The target is an LTXXQ motif family protein from Burkholderiales.

Target sequence: MTSALLAAPRKIAYAFSLAATVALGAAVFPQLSKAAGPAPDRSPPHVMTVAAQKSVDGRINSLHQRLGITPDQESLWQPVAQVMRDNAKAMETLRKIRSDHASSMSAMDDLHSYGDVANVHADGVKKLTTAFQPLYDSMSNTQKQNADAIFRGNDHHLIKKQ

Starting binder: DDEVEEDLKEYRRLREELKRLKEELAKADGEDAQKVFSKIVDVLIDIGFLAATFPAVLAASAREQ

Computed backbone of the complex, before any changes:
């Protein structure tokens, strides 16, 4: 399997599955164009919809309340909220780009998109960590306990001991 | 709160879909593999969108390793 990677750059986009149909006869049209579904929706690329924006704002407001952010902490909170908004927008931008090109995505386009998703996520987490650190440092013990529980995903209402 | 529970439910749905697609990719061949890979990227974007503004989603995904 070591050499399968170099055989065909175009086919590398299929990850490791392509090794099974390597043969030459598999040069059938790699386009099952139906793989992208019907003709792409020609919706214009644009900012997030109102519903998507509400969801983002709702989550940010919920976190603000659950952390018990005080007026003195508000200037430390705002950069955190902005990073969260920027990160969501970056992901929605990737979704829009893929949607706009759904019927013409090549294997290389998919690999590029995968790389973009990984980069946006990693950069977004780095920015969030940087913005959150001074806010966390300003927190009371109760606020820190709430923040730690939130990051653990320990929702007291969902995760019952039974 | 209800918004938190709804978003965690959506994350679990996306994670199950991702698991199914990864299993499908492992046995897919040729052009079907590209189609499945493309769907995986779409699901990862959806998960990334939730995780961007929902630290509980990030924490839940960390537990899944």
């Amino acid at each position: 399997m070591t050499s399968a990677l170099l055989a065909a750059p175009r086919k590398i986009a299929y990850a490791f599955s392509l090794a099974a149909t390597v043969a030459l006869g598999a040069a059938v049209f790699p386009q099952l164009s139906k793989a992208a579904g019907p003709a792409p929706d020609r919706s214009p690329p644009h900012v997030m919809t109102v519903a998507a924006q509400k969801s983002v704002d709702g989550r940010i407001n919920s976190l603000h309340q659950r952390l018990g952010i005080t007026p003195d902490q508000e200037s430390l909170w705002q950069p955190v909220a902005q990073v969260m908004r920027d990160n969501a927008k970056a992901m929605e931008t990737l979704r829009k780009i893929r949607s706009d090109h759904a019927s013409s995505m090549s294997a290389m386009d998919d690999l590029h998109s995968y790389g973009d998703v990984a980069n946006v996520h990693a950069d977004g987490v780095k920015k969030l960590t940087t913005a959150f650190q001074p806010l966390y440092d300003s927190m009371s013990n109760t606020q820190k306990q709430n923040a730690d529980a939130i990051f653990r995903g320990n929702d007291h209402h969902l995760i019952k001991k039974q | 709160d209800d918004e938190v529970e709804e978003d965690l439910k959506e994350y679990r749905r996306l994670r199950e879909e991702l698991k199914r697609l990864k299993e499908e990719l492992a046995k897919a061949d040729g052009e079907d593999a590209q189609k499945v890979f493309s769907k995986i990227v779409d699901v990862l974007i959806d998960i990334g969108f939730l995780a961007a503004t929902f630290p509980a989603v990030l924490a839940a995904s960390a537990r899944e390793q």

All structures here are computed, and every binding outcome is a prediction drawn from them rather than a measurement.

## T53I

The binder's T53, in helix 2, lies against target V56, R59, I60 and M84 and hydrogen-bonds to R59. The T53I variant has higher predicted affinity than the starting design and becomes the reference for comparison. Isoleucine keeps only the V56 and R59 contacts, while the binder shifts and its E3 gains a hydrogen bond to target S62. A nonpolar side chain may suit V56 and the aliphatic stem of R59.

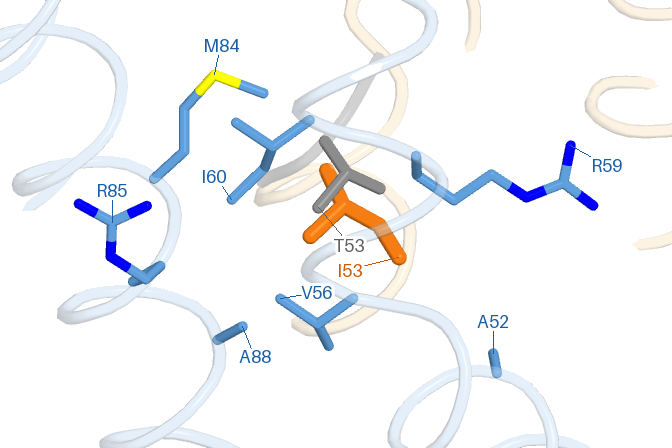
T53I near target V56, R59, I60 and M84, with the old side chain gray, the new one orange and target residues blue. Dashes in these pictures mark polar contacts in a single prediction; the text follows the consensus of the predictions, so the two can differ.

## F49M

Binder F49, also in helix 2, rests on target V56, A88 and M91. The F49M mutant is expected to bind less avidly than the reference. Methionine keeps A88 and M91 and reaches E92, but loses V56. A flexible chain probably fills this hydrophobic patch less well than a broad ring.

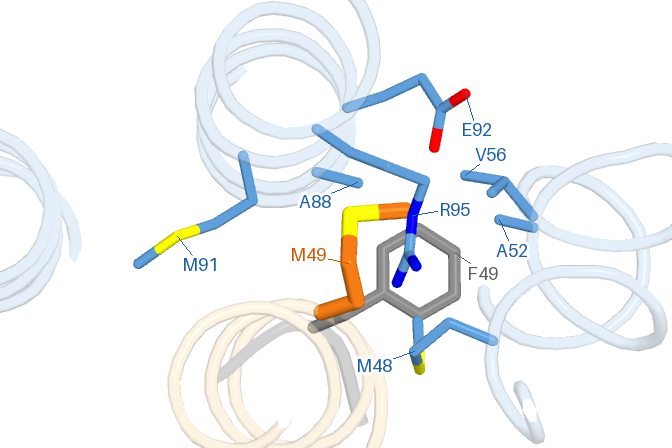
F49M among target V56, A88, M91 and E92.

## F49G

This swap removes the same ring from target V56, A88 and M91 altogether. With F49G in the sequence, predicted affinity falls. Glycine only grazes M91, again suggesting that the patch needs bulk, and it may also loosen the helix.

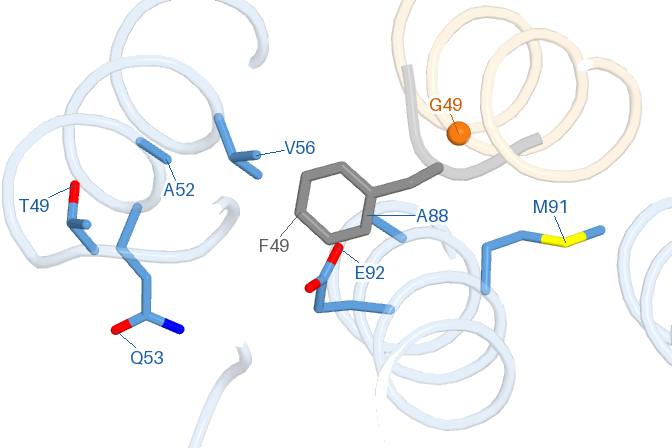
F49G near target V56, A88 and M91.

## D1S, V41I and F49G

Here F49G joins swaps at binder D1, which has no stable contact, and V41, which meets target R98, S113 and Y114. The predicted effect on affinity is detrimental. S1 brushes target D155, I41 trades S113 for D110, and binder S38 loses its hydrogen bond to D110. Losing the ring could suffice to explain the drop, so V41I cannot be judged.

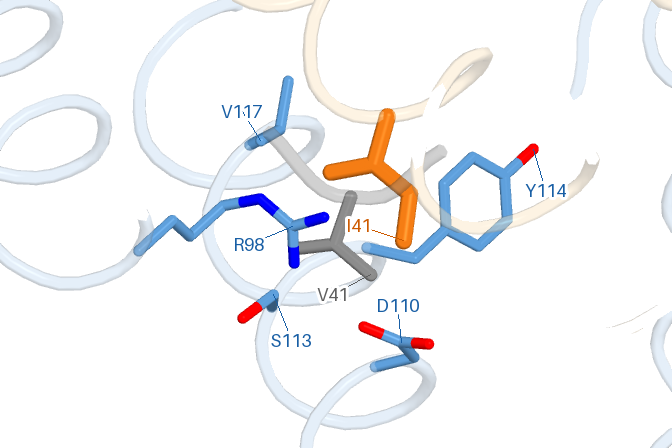
V41I beside target R98, D110, S113 and Y114.

## D1S, L44T and S61H

Binder L44, in helix 2, leans on target Y114, while D1 and S61 have no lasting contacts. This variant has higher predicted affinity and becomes the reference. T44 still meets Y114, and S1 and H61 remain free. As the binder resettles, its D42 gains a salt bridge to target R95. That may help, but no single swap can take the credit.

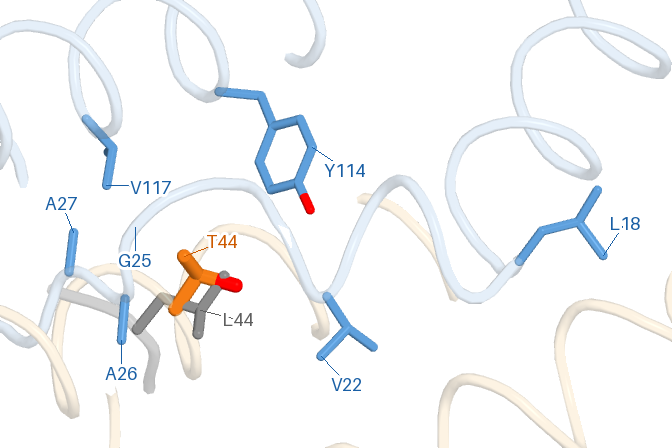
L44T near target Y114 and V117.

## K22V, A33V and A56V

Binder K22 grazes target V22, A33 has no stable partner, and A56 lightly touches target I150, F151 and G153. The triple mutant is expected to bind far less avidly than the reference. The new valines at 22 and 56 meet target S17 and G153 respectively, the one at 33 stays free, and binder D42 loses target R95. Added bulk at 56 may disturb the fit of helix 3, though the swaps are not separated.

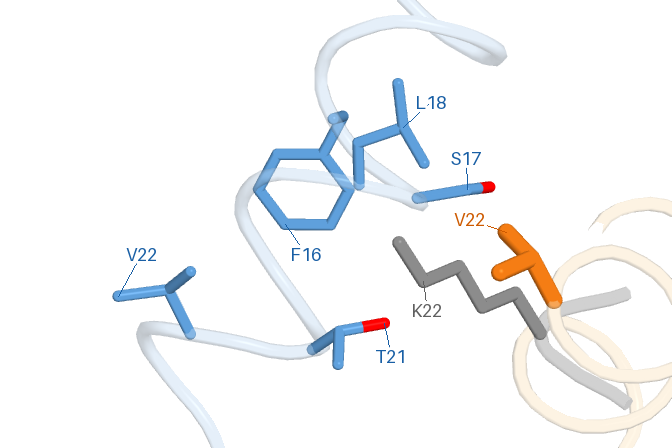
K22V near target S17 and V22.

## F54S

Binder F54, in the loop between helices 2 and 3, lies against target R59. Once F54S is in place, predicted affinity rises, and this mutant becomes the reference. Serine makes no stable target contact, so the contacts do not explain the gain. A small polar residue may simply suit the turn.

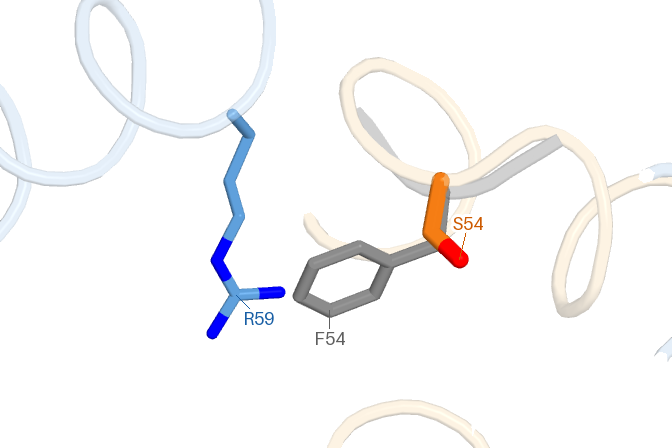
F54S beside target R59.

## V4I

Binder V4, in helix 1, touches G153 and D155 in the target's C-terminal loop. No real effect on affinity is expected from V4I, and the reference stays. Isoleucine also reaches target R66 and I150, but extra contact here apparently adds little.

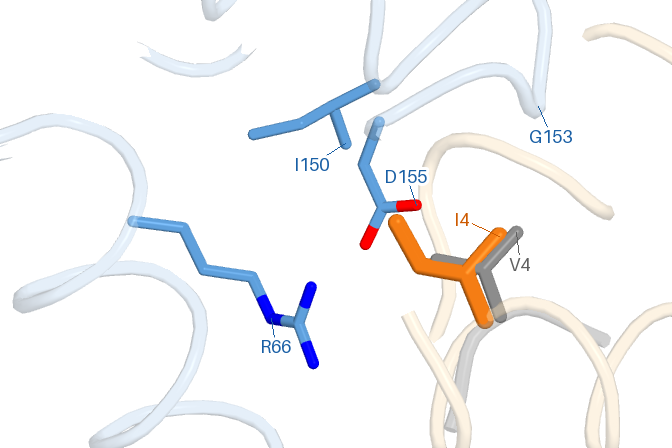
V4I among target R66, I150, G153 and D155.

## E5A, L25V and D46T

Binder E5 hydrogen-bonds to target H156, D46 forms a salt bridge with target R95, and L25 has no stable contact. The variant's predicted affinity is similar to that of the reference, which is kept. A5 and V25 are free, T46 meets target V28, and both D42's and D46's bridges to R95 disappear. These polar links seem dispensable, unless the new contact compensates.

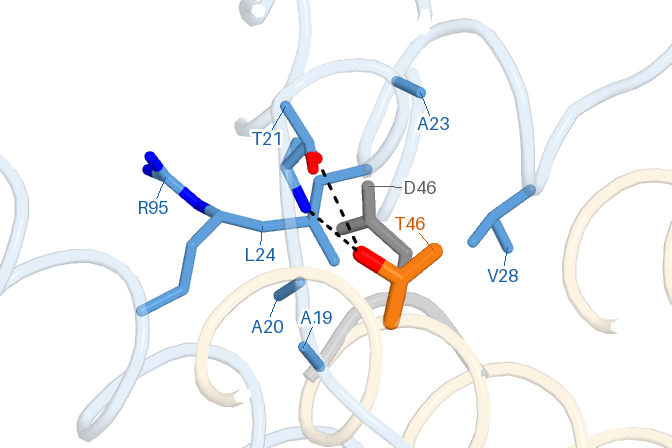
D46T near target V28 and R95.

## R63E

Binder R63, late in helix 3, only skims target F151 and R152. The R63E mutant should, by prediction, bind about as well as the reference, which stands. Glutamate forms no stable contact, even with R152, suggesting that this position lies outside the working interface.

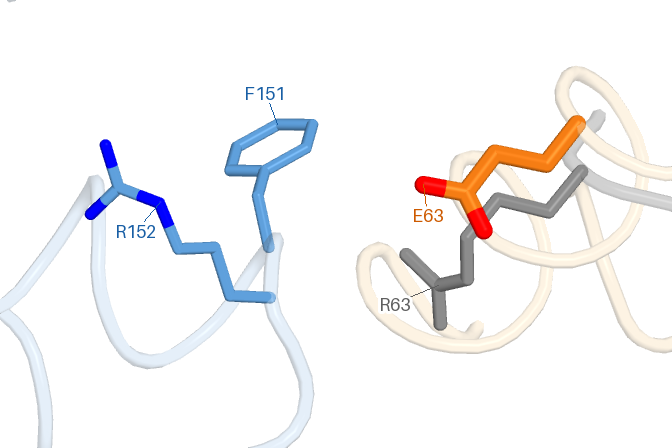
R63E near target F151 and R152.

## I53V, L58W and H61K

Binder I53 sits against target V56 and R59. In helix 3, L58 grazes target H121, V125 and L128, and H61 grazes H121. With all three swaps, predicted affinity is far lower. V53 keeps both partners, W58 presses against V125, L128 and F151, and K61 hydrogen-bonds to H121, while binder E3 loses some contact with R59. Tryptophan may be too large for this spot, but it is not tested alone.

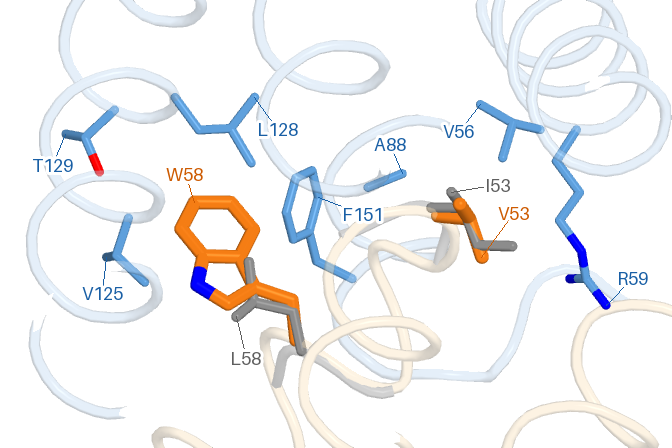
I53V and L58W with target V56, R59, V125, L128 and F151.

## D29S, D46Y and A52L

Binder D29 has no stable contact, D46 pairs with target R95, and A52 nestles against target N87 and A88. The expected effect on affinity is detrimental. S29 stays free, Y46 meets target V47, and L52 leaves A88 to touch N87, M91 and G124. Both R95 bridges go, but the mutant carrying D46T tolerates that, so crowding at 52 or the bulky tyrosine seems a likelier cause.

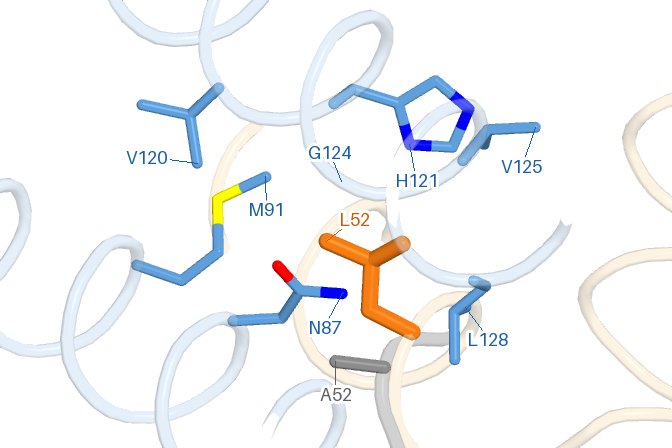
A52L among target N87, M91 and G124.

## V4E

This swap puts an acid where binder V4 touches target G153 and D155. The V4E variant has predicted affinity similar to the reference and is not carried forward. Glutamate keeps both contacts despite the like charge of D155, perhaps because water screens the pair.

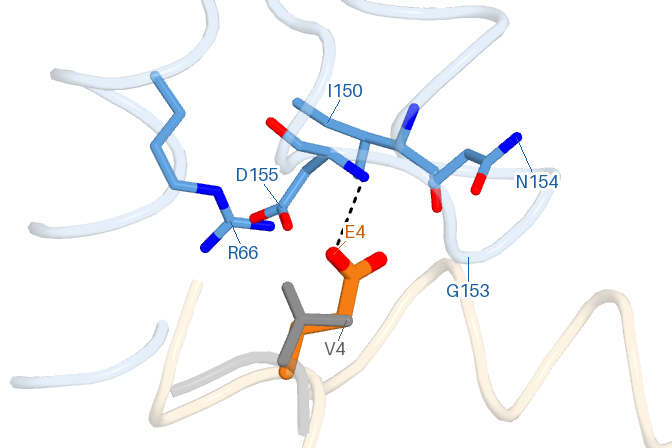
V4E beside target G153 and D155.

## T44A

Binder T44 rests against target Y114. The T44A mutant is predicted to bind much like the reference, which is retained. Alanine gives up Y114 and just brushes V117. Binder F37 and V41 also cover Y114, which may make this contact redundant.

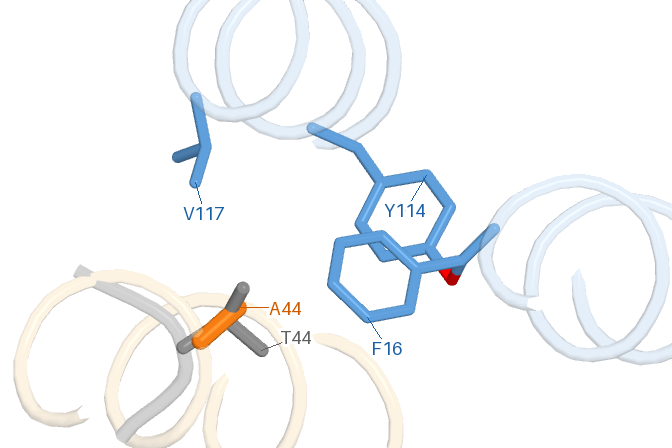
T44A near target Y114 and V117.

## L8V

Binder L8, in helix 1, makes glancing contact with target G153. With L8V in the sequence, predicted affinity is essentially unchanged, and so is the reference. Valine loses that contact, which probably contributes little.

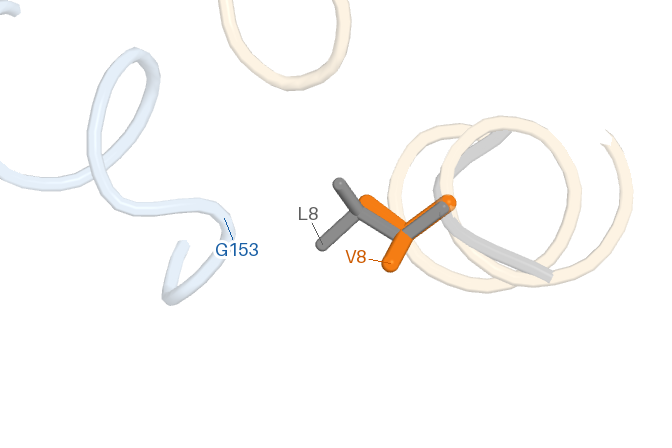
L8V near target G153.

## E5K, I45R and Q65I

Binder E5 hydrogen-bonds to target H156, I45 lies against target M91, L94, R95 and V117, and Q65 is free. The predicted effect on affinity is strongly detrimental, and the swaps are dropped. K5 and I65 have no stable contacts. R45 keeps its neighbors but brings positive charge close to target R98, and binder D42 and D46 lose R95. Since the mutant carrying E5A tolerates losing the H156 and R95 links, the likeliest cause is arginine in a hydrophobic site rimmed by arginines.

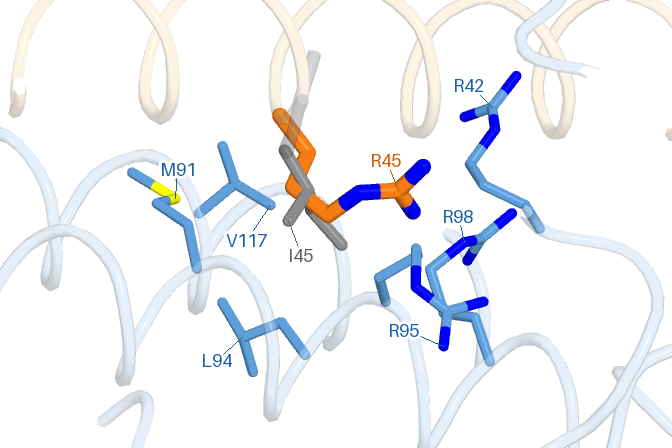
I45R among target M91, L94, R95, R98 and V117.

## A33R

Binder A33, in helix 2, has no lasting target contact. The A33R variant has predicted affinity similar to the reference and does not replace it. Arginine only brushes target A27 and F29, so the position appears to have room to spare.

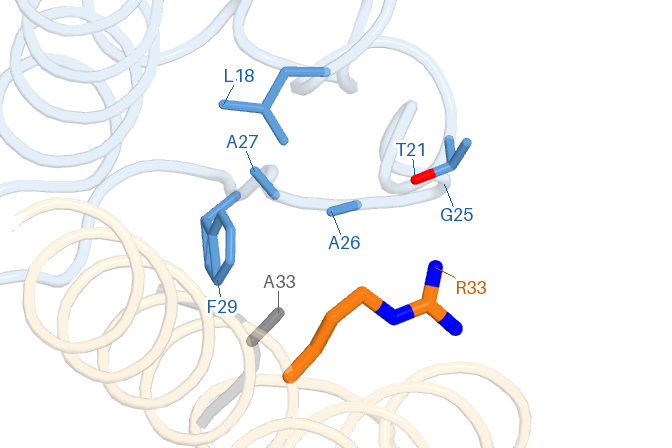
A33R near target A27 and F29.

## Final design

The best design carries D1S, L44T, T53I, F54S and S61H. It is predicted to bind far better than the starting design, with a confidently modelled interface.

Final sequence: SDEVEEDLKEYRRLREELKRLKEELAKADGEDAQKVFSKIVDVTIDIGFLAAISPAVLAAHAREQ

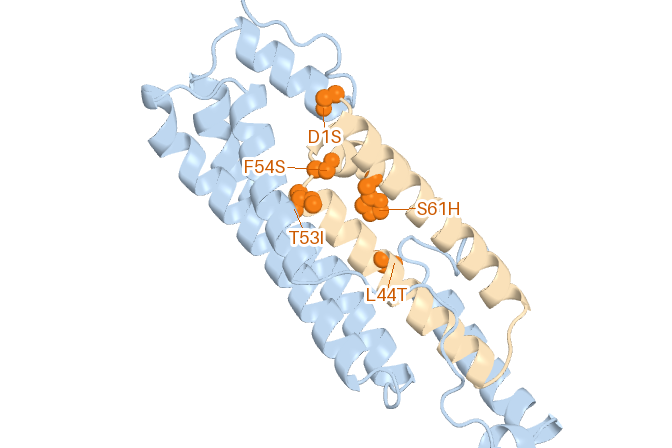
The final complex, with the target pale blue, the binder pale orange and side chains that differ from the start as orange spheres.

## What the target wants

The predictions favor a hydrophobic face along binder helix 2. Position 49 does best with phenylalanine over target V56, A88 and M91, and position 53 prefers isoleucine to threonine beside V56 and R59. The binder's I45 covers target M91, L94 and V117, its F37 and V41 cover Y114, and its P55 and A59 meet F151. Serine is favored over phenylalanine in the turn at 54.

Acids complement the target's arginines, with binder E3 and D7 at R59, D42 at R95 and R98, and D46 at R95, although the R95 bridges appear optional. Binder positions 4, 8, 33, 44 and 63 tolerate the swaps tried.

The predictions argue against giving up the ring at 49. Less certainly, because these swaps come in groups, they also disfavor positive charge at 45 and larger side chains at 52, 56 and 58, even where those add contacts.